# Mutating a minibinder against an HTH arsR-type domain-containing protein

The target is an HTH arsR-type domain-containing protein from Planctomycetaceae.

Target sequence: MEEKTDASARPIECAEKLKVLGEPIRFRLIEALQAGSMAVGDLAELLELPLMLVSHHLKVLLEYGFVQRQKEGRFVYYSLGDDVLRMNKLNLGCCELSFPASEDQRTKSGGEPL

Starting minibinder: PSPYEIALEEMEAEEEEMEAVLHSEEFQAALREIKRQIRSRPPTKVDYINAGFLAERMAGRSPAGRLRGEELAAAFGISLDELLRRMEEFVNQ

Every structure and binding outcome described here comes from prediction, and none has been measured.

1. R61Y with E88K is predicted to be advantageous over the starting design. The binder's Arg61, on helix 4, sits near the target's Lys59, bringing positive charges together. Tyrosine removes that charge without forming a lasting contact, while binder position 88, on helix 6, has no stable partner on the target before or after. Relief of repulsion is a plausible reason, though the two mutations cannot be credited separately. Both are carried forward as the working design.

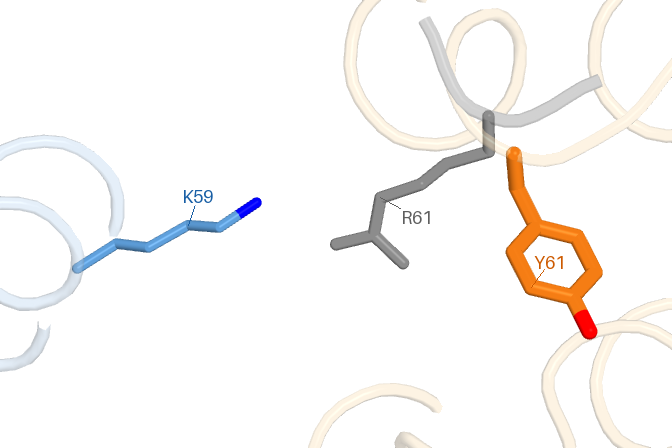
R61Y beside target Lys59, with the old side chain in gray, the new one in orange and the target in blue. These views use one predicted model apiece and draw its polar contacts as dashes; the discussion ignores those that don't recur across predictions.

2. M11G with I49W is predicted to be severely damaging. The binder's Ile49, on helix 4, rests against target Pro50, whereas Met11, on its first helix, has no consistent contact. The variant cannot be placed reliably on the target. Tryptophan may be too bulky beside the proline, or flexible glycine may loosen helix 1. The working design stays as it is.

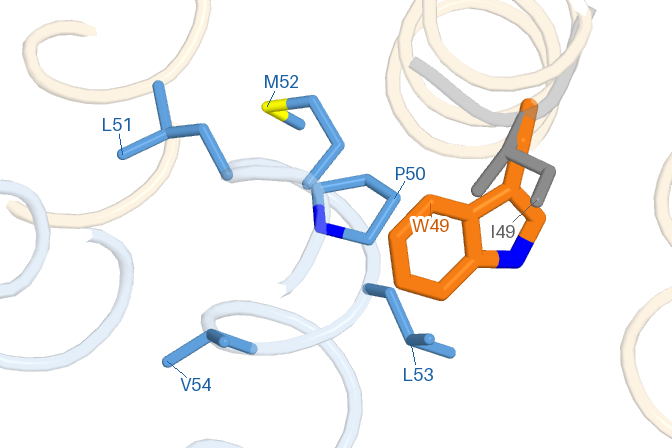
I49W laid onto the working design's pose, near target Pro50, Leu51 and Leu53.

3. Pairing E12K with F53Y is predicted to be highly damaging. In the working design, Glu12 on helix 1 hydrogen-bonds to target Tyr78, and Phe53 on helix 4 lies against target Met52, Leu53 and His56. No convincing complex emerges after mutation. Lysine cannot accept a hydrogen bond as glutamate does, and tyrosine brings a hydroxyl to a largely nonpolar patch, so either could be responsible. Neither is kept.

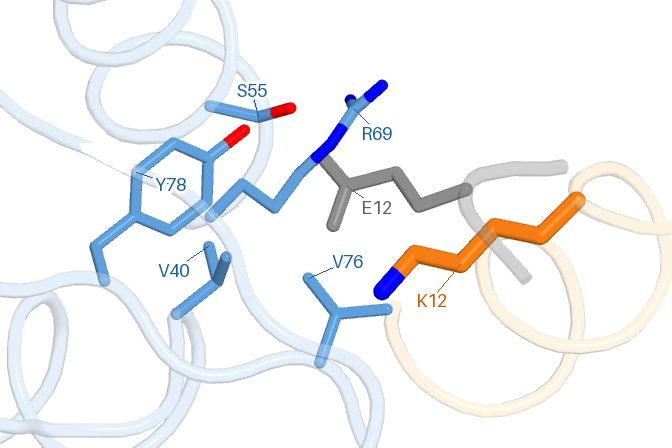
E12K with target Arg69, Val76 and Tyr78.

4. The variant carrying S2N and N50H is predicted to be very damaging and is set aside. The binder's Ser2, in the opening loop, only grazes target Leu51. Its Asn50, on helix 4, hydrogen-bonds to the backbone of target Leu51 and Met52 and also leans on Met52. The new binding mode is uncertain. Backbone partners have little freedom to adjust, so a histidine ring may fail where the smaller amide fits.

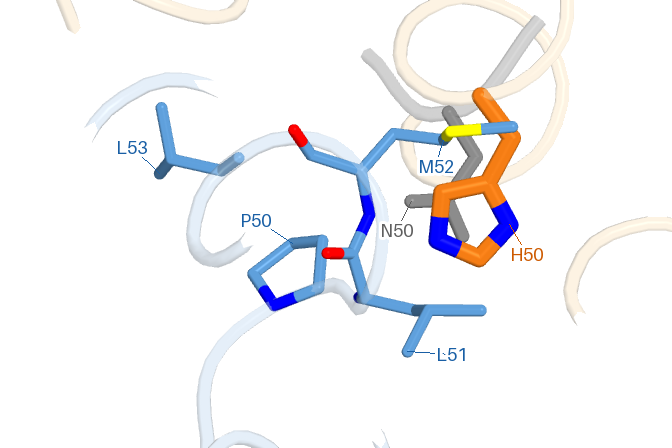
N50H beside target Pro50, Leu51, Met52 and Leu53.

5. A13K and R57K together are predicted to be strongly damaging. Binder Ala13, in the loop after helix 1, brushes target Lys71 and Val76. Binder Arg57, on helix 4, hydrogen-bonds to the target's Ser55 while lying near its like-charged Lys59. The variant has no dependable placement and is dropped. A lysine at 13 could repel target Lys71, and one at 57 keeps the positive charge while perhaps losing arginine's hydrogen-bond geometry.

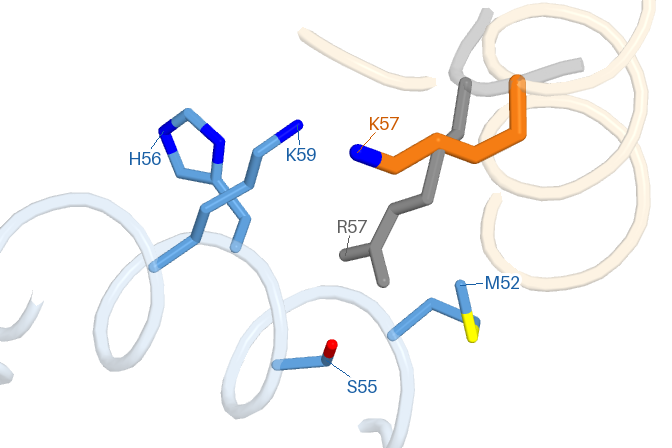
R57K overlaid on the working design's pose, with target Ser55, His56 and Lys59.

6. E5Q with R57Q is predicted to be damaging. On binder helix 1, Gln5 sits against target Leu51 just as Glu5 does. Binder Gln57 gives up the hydrogen bond to target Ser55 and forms one with target Lys59, replacing a like-charge pairing. That exchange looks reasonable, so the contacts do not readily explain the decline. The working design retains Glu5 and Arg57.

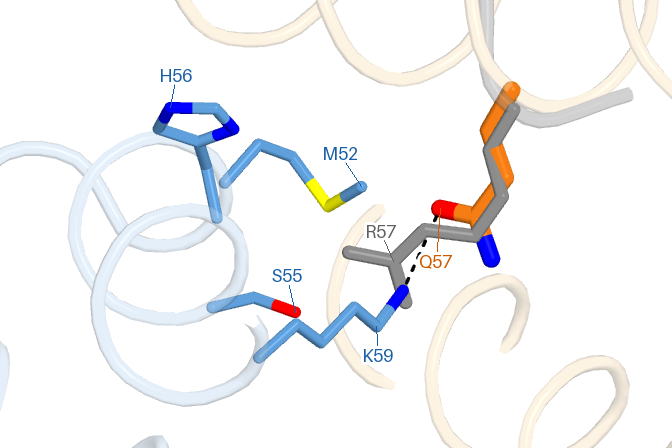
R57Q among target Met52, Ser55, His56 and Lys59.

7. Combining L8M with E12K is predicted to be severely damaging. Leu8, on binder helix 1, nestles among target Val40, Leu51, Met52 and Ser55, while binder Glu12 bonds to target Tyr78. The variant finds no well-defined position and is discarded. Methionine is still hydrophobic but lacks leucine's branched shape. Since E12K also appears in variant 3, the charge reversal is a suspect, and the effect of methionine alone is unknown.

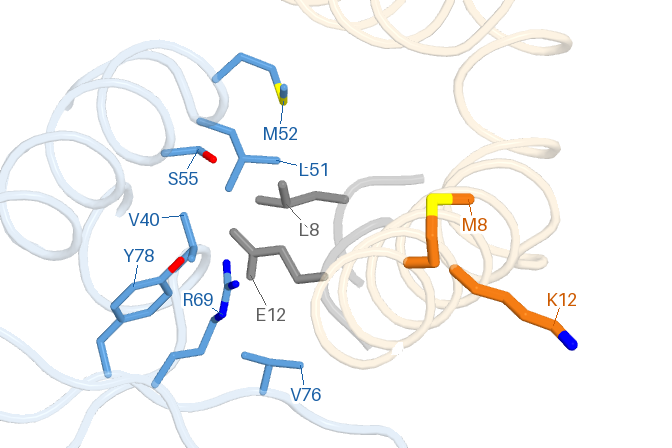
L8M and E12K laid onto the working design's pose, near target Val40, Leu51, Arg69 and Tyr78.

8. A13I with N50H is predicted to be highly damaging, so neither is adopted. Isoleucine enlarges a binder loop residue that just reaches target Lys71 and Val76, and histidine again replaces the amide that bonds to the backbone of target Leu51 and Met52. The resulting complex is too uncertain to read. Two poor results with different partners point toward N50H, although they do not isolate it.

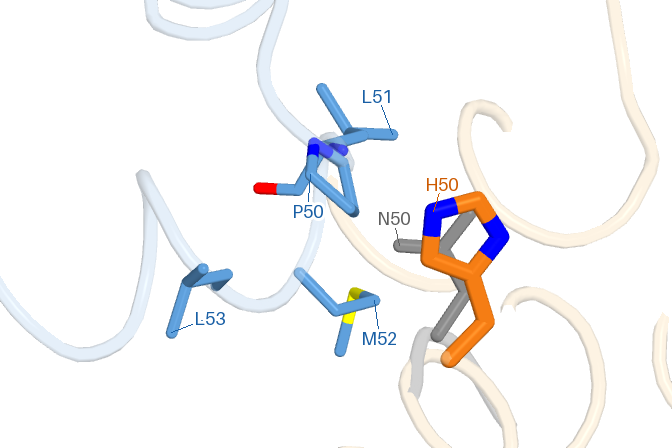
N50H and the target stretch from Pro50 to Leu53.

9. The pair E12D and F53N is predicted to be very damaging. Aspartate keeps the charge of binder Glu12 but is one carbon shorter, and may fall short of target Tyr78. Asparagine removes the broad ring that binder Phe53 lays against target Met52, Leu53 and His56. With no trustworthy model of the bound variant, lost reach and lost nonpolar surface both remain possible causes. The working design is unchanged.

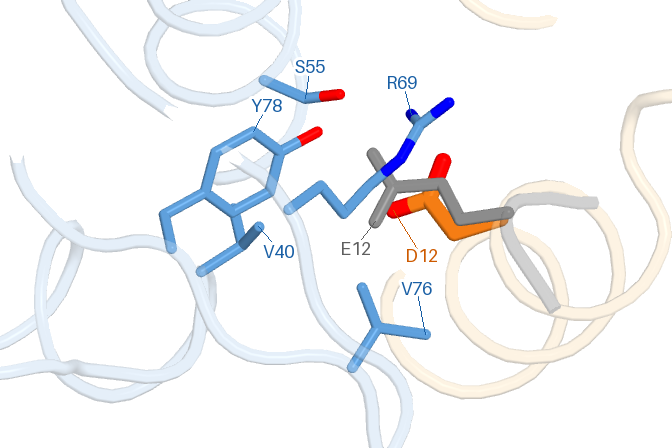
E12D superimposed on the working design's pose, with target Ser55, Arg69 and Tyr78.

10. E15S together with I49T is predicted to be strongly damaging. Glu15, on binder helix 2, forms a salt bridge with target Arg69, which neutral serine cannot reproduce. Threonine is branched like binder Ile49 but offers target Pro50 a smaller, more polar surface. The variant does not settle clearly on the target, perhaps because separate parts of the interface weaken at once. Both mutations are left behind.

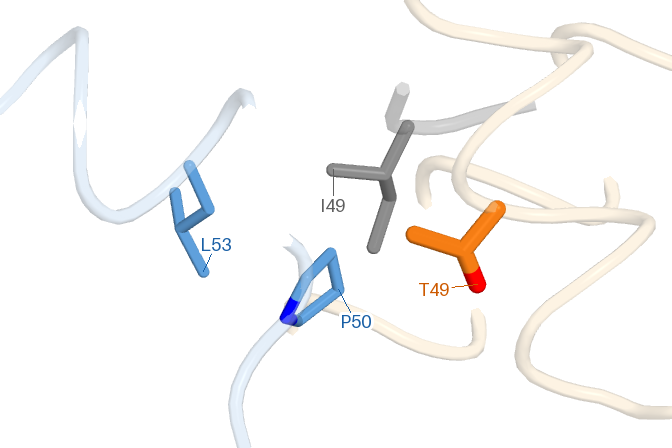
I49T next to target Pro50 and Leu53.

11. Introducing A13R and F53Y is predicted to be severely damaging. Arginine puts a positive charge where binder Ala13 lightly meets target Lys71, and tyrosine adds a hydroxyl to the ring facing target Met52, Leu53 and His56. No reliable arrangement results, and the pair is rejected. Burying a hydroxyl without a partner is costly, which would fit variant 3 too, but both variants also add a positive residue.

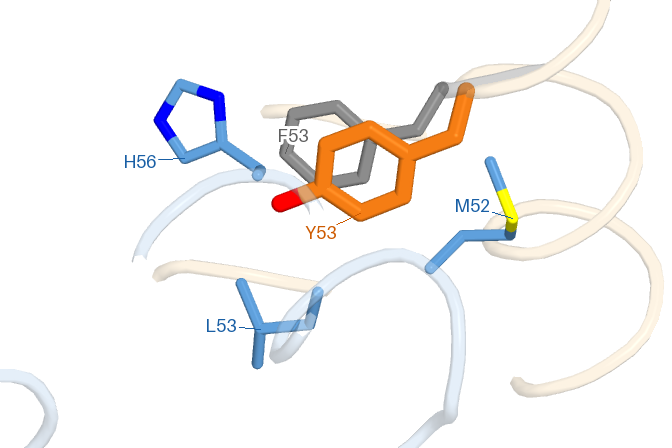
F53Y laid onto the working design's pose, against target Met52, Leu53 and His56.

12. L54K with R57V is predicted to be highly damaging and is not retained. Both sites lie on binder helix 4, where Leu54 touches target Met52 and Arg57 bonds to target Ser55. Where the variant would sit is unclear. Lysine brings charge to a hydrophobic contact, while valine has no side-chain hydrogen-bonding group and is less suited to a helix. Any of these could contribute.

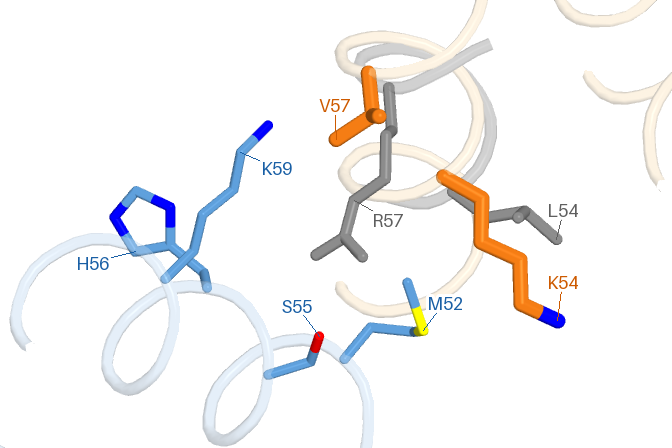
R57V and L54K overlaid on the working design's pose, near target Met52, Ser55 and Lys59.

13. Together, E5G and L8F are predicted to be very damaging. Binder Phe8 still meets target Val40, Leu51, Met52 and Ser55, as leucine does, but binder Gly5 keeps only a glancing contact with target Leu51. Glycine may cost both packing and helix stability, and the larger ring may fit less comfortably. Touching the same residues does not guarantee an equally good fit. The working design stands.

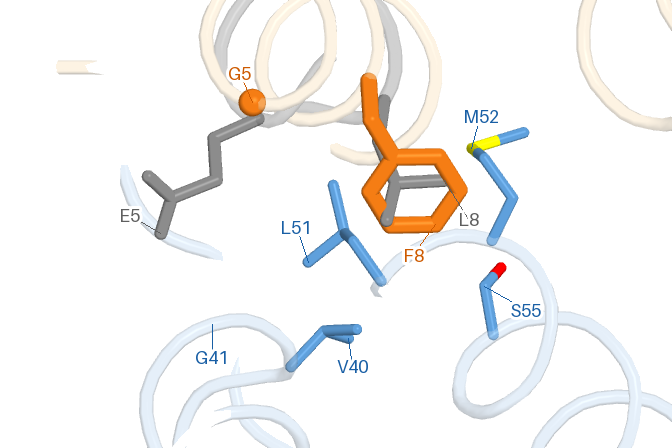
L8F and E5G with target Val40, Leu51, Met52 and Ser55.

14. E12R with L54D is predicted to be strongly damaging. Arginine replaces the binder's hydrogen-bond acceptor for target Tyr78 and brings positive charge toward target Arg69. Aspartate puts a carboxylate where binder Leu54 meets the nonpolar target Met52. The variant yields no credible complex and is dropped. Every replacement of binder Glu12 so far fares badly, suggesting that both charge and length matter, though each comes with another mutation.

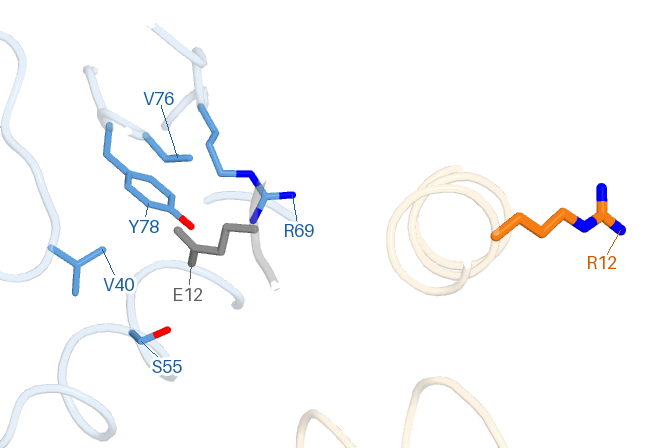
E12R superimposed on the working design's pose, beside target Arg69, Val76 and Tyr78.

15. The combination of E9D and L54R is predicted to be severely damaging. Glu9, on binder helix 1, skims target Arg74, Phe75 and Val76, and shortening it may withdraw its charge from that arginine. The variant's placement is unresolved, and it is not kept. Lysine, aspartate and now arginine at binder position 54 all accompany large losses, consistent with charge being unwelcome beside target Met52.

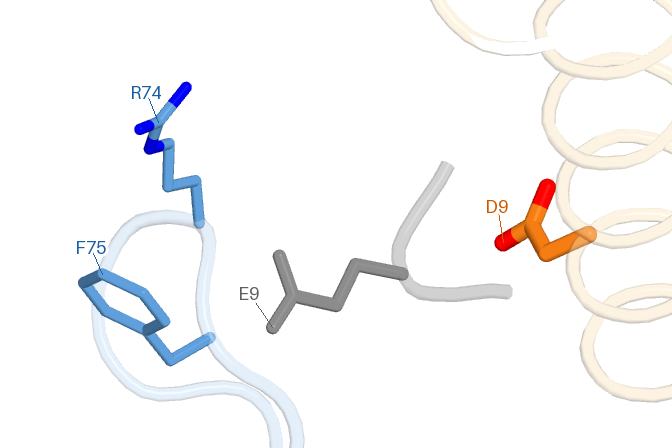
E9D laid onto the working design's pose, near target Arg74 and Phe75.

16. E5Q paired with I49E is predicted to be highly damaging. The working design's Glu5 lies against target Leu51 and its Ile49 against target Pro50, but the variant's contacts cannot be assigned. Because Gln5 preserves its contact in variant 6, suspicion falls more on Glu49, whose charge is a poor match for a proline ring. Neither mutation goes forward.

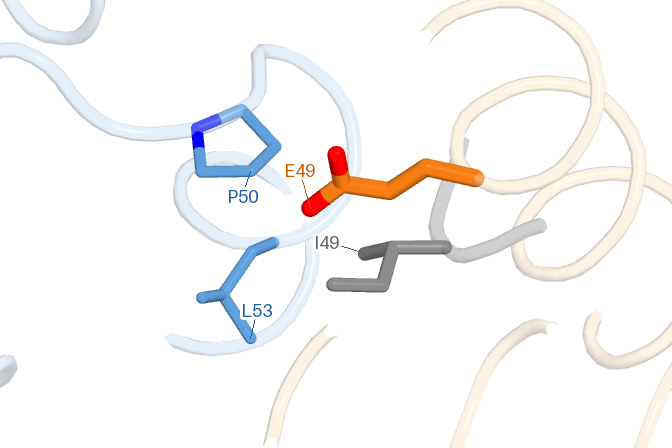
I49E beside target Pro50 and Leu53.

17. L8S with N50V is predicted to be very damaging and is discarded. Serine removes most of the nonpolar surface that binder Leu8 offers target Val40, Leu51 and Met52. Valine is close to binder Asn50 in size, but its side chain cannot hydrogen-bond to the target backbone. No clear binding mode remains, plausibly because helices 1 and 4 both lose their hold on target Leu51 and Met52.

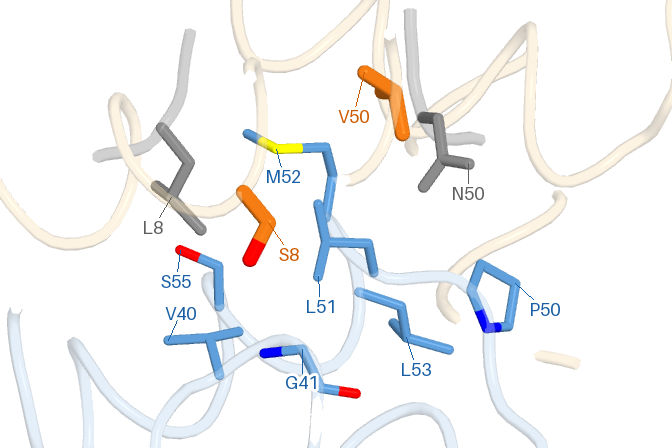
L8S and N50V overlaid on the working design's pose, around target Val40, Leu51 and Met52.

18. Making E9R and R57F together is predicted to be strongly damaging. The first reverses a binder charge at the edge of target Arg74, where it could cause repulsion. The second removes the binder's like charge near target Lys59, along with the group that bonds to target Ser55. The modelled complex is too doubtful to distinguish these effects, and the working design remains in place.

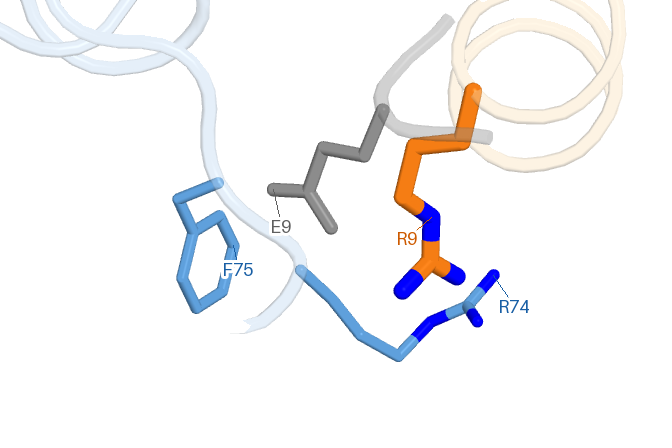
E9R with target Arg74 and Phe75.

19. E10F with E14D is predicted to be advantageous. In the binder loop after helix 1, Asp14 forms a salt bridge with target Arg69, where Glu14 has no lasting partner. Binder position 10, on helix 1, has no stable target contact in either the working design or the variant. Elsewhere, binder Tyr4 gains contact with target Met52, and binder Met11 with target Met52 and Ser55. Binder Leu8 releases those same residues, and binder Glu5 leaves target Leu51. This suggests that helix 1 shifts, though either mutation could drive the gain. Both join the working design.

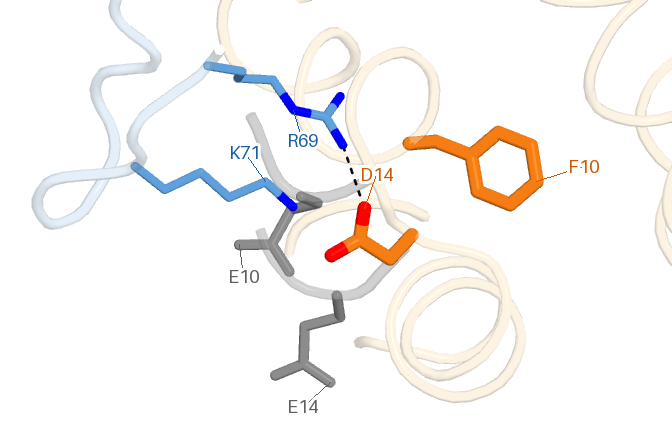
E14D and E10F, with the previous binder laid onto the new pose, near target Arg69 and Lys71.

The best design overall carries E10F, E14D, R61Y and E88K, a set predicted to be strongly advantageous relative to the start.

Final minibinder: PSPYEIALEFMEADEEEMEAVLHSEEFQAALREIKRQIRSRPPTKVDYINAGFLAERMAGYSPAGRLRGEELAAAFGISLDELLRRMKEFVNQ

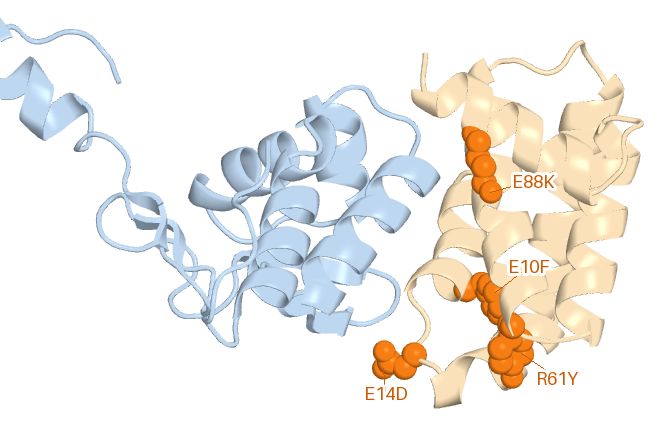
The whole final complex, with the target in pale blue, the binder in pale orange and the side chains that differ from the start as orange spheres.

The predictions favor a binder that covers the target's Pro50 to His56 stretch with well-fitted, mostly nonpolar side chains. From binder helix 4, Val46 and Ile49 meet target Pro50, and Phe53 covers target Met52, Leu53 and His56, with binder Val91 also reaching Leu53. From helix 1, Leu8 meets target Val40 and Leu51, while Tyr4 and Met11 lie against target Met52. Within this patch, binder position 50 appears to need asparagine's small amide to bond to the target backbone.

Along the target's strands, the predictions favor acidic partners. The final binder's Glu12 hydrogen-bonds to target Ser55 and Tyr78 and joins Asp14 in pairing with target Arg69, while its Glu17 pairs with target Lys71. Near target Lys59, the favored binder has a neutral residue at 61 but keeps Arg57. No variant replacing that arginine does better, although its bond to target Ser55 is absent from the final model.

Because all the mutations come in pairs, the cautions are inferences. The predictions weigh against positive charge at binder positions 9, 12 and 13, a shorter acid at 12, charge at 49 or 54, glycine in helix 1, and changes to the size or polarity of Leu8, Ile49, Asn50 and Phe53.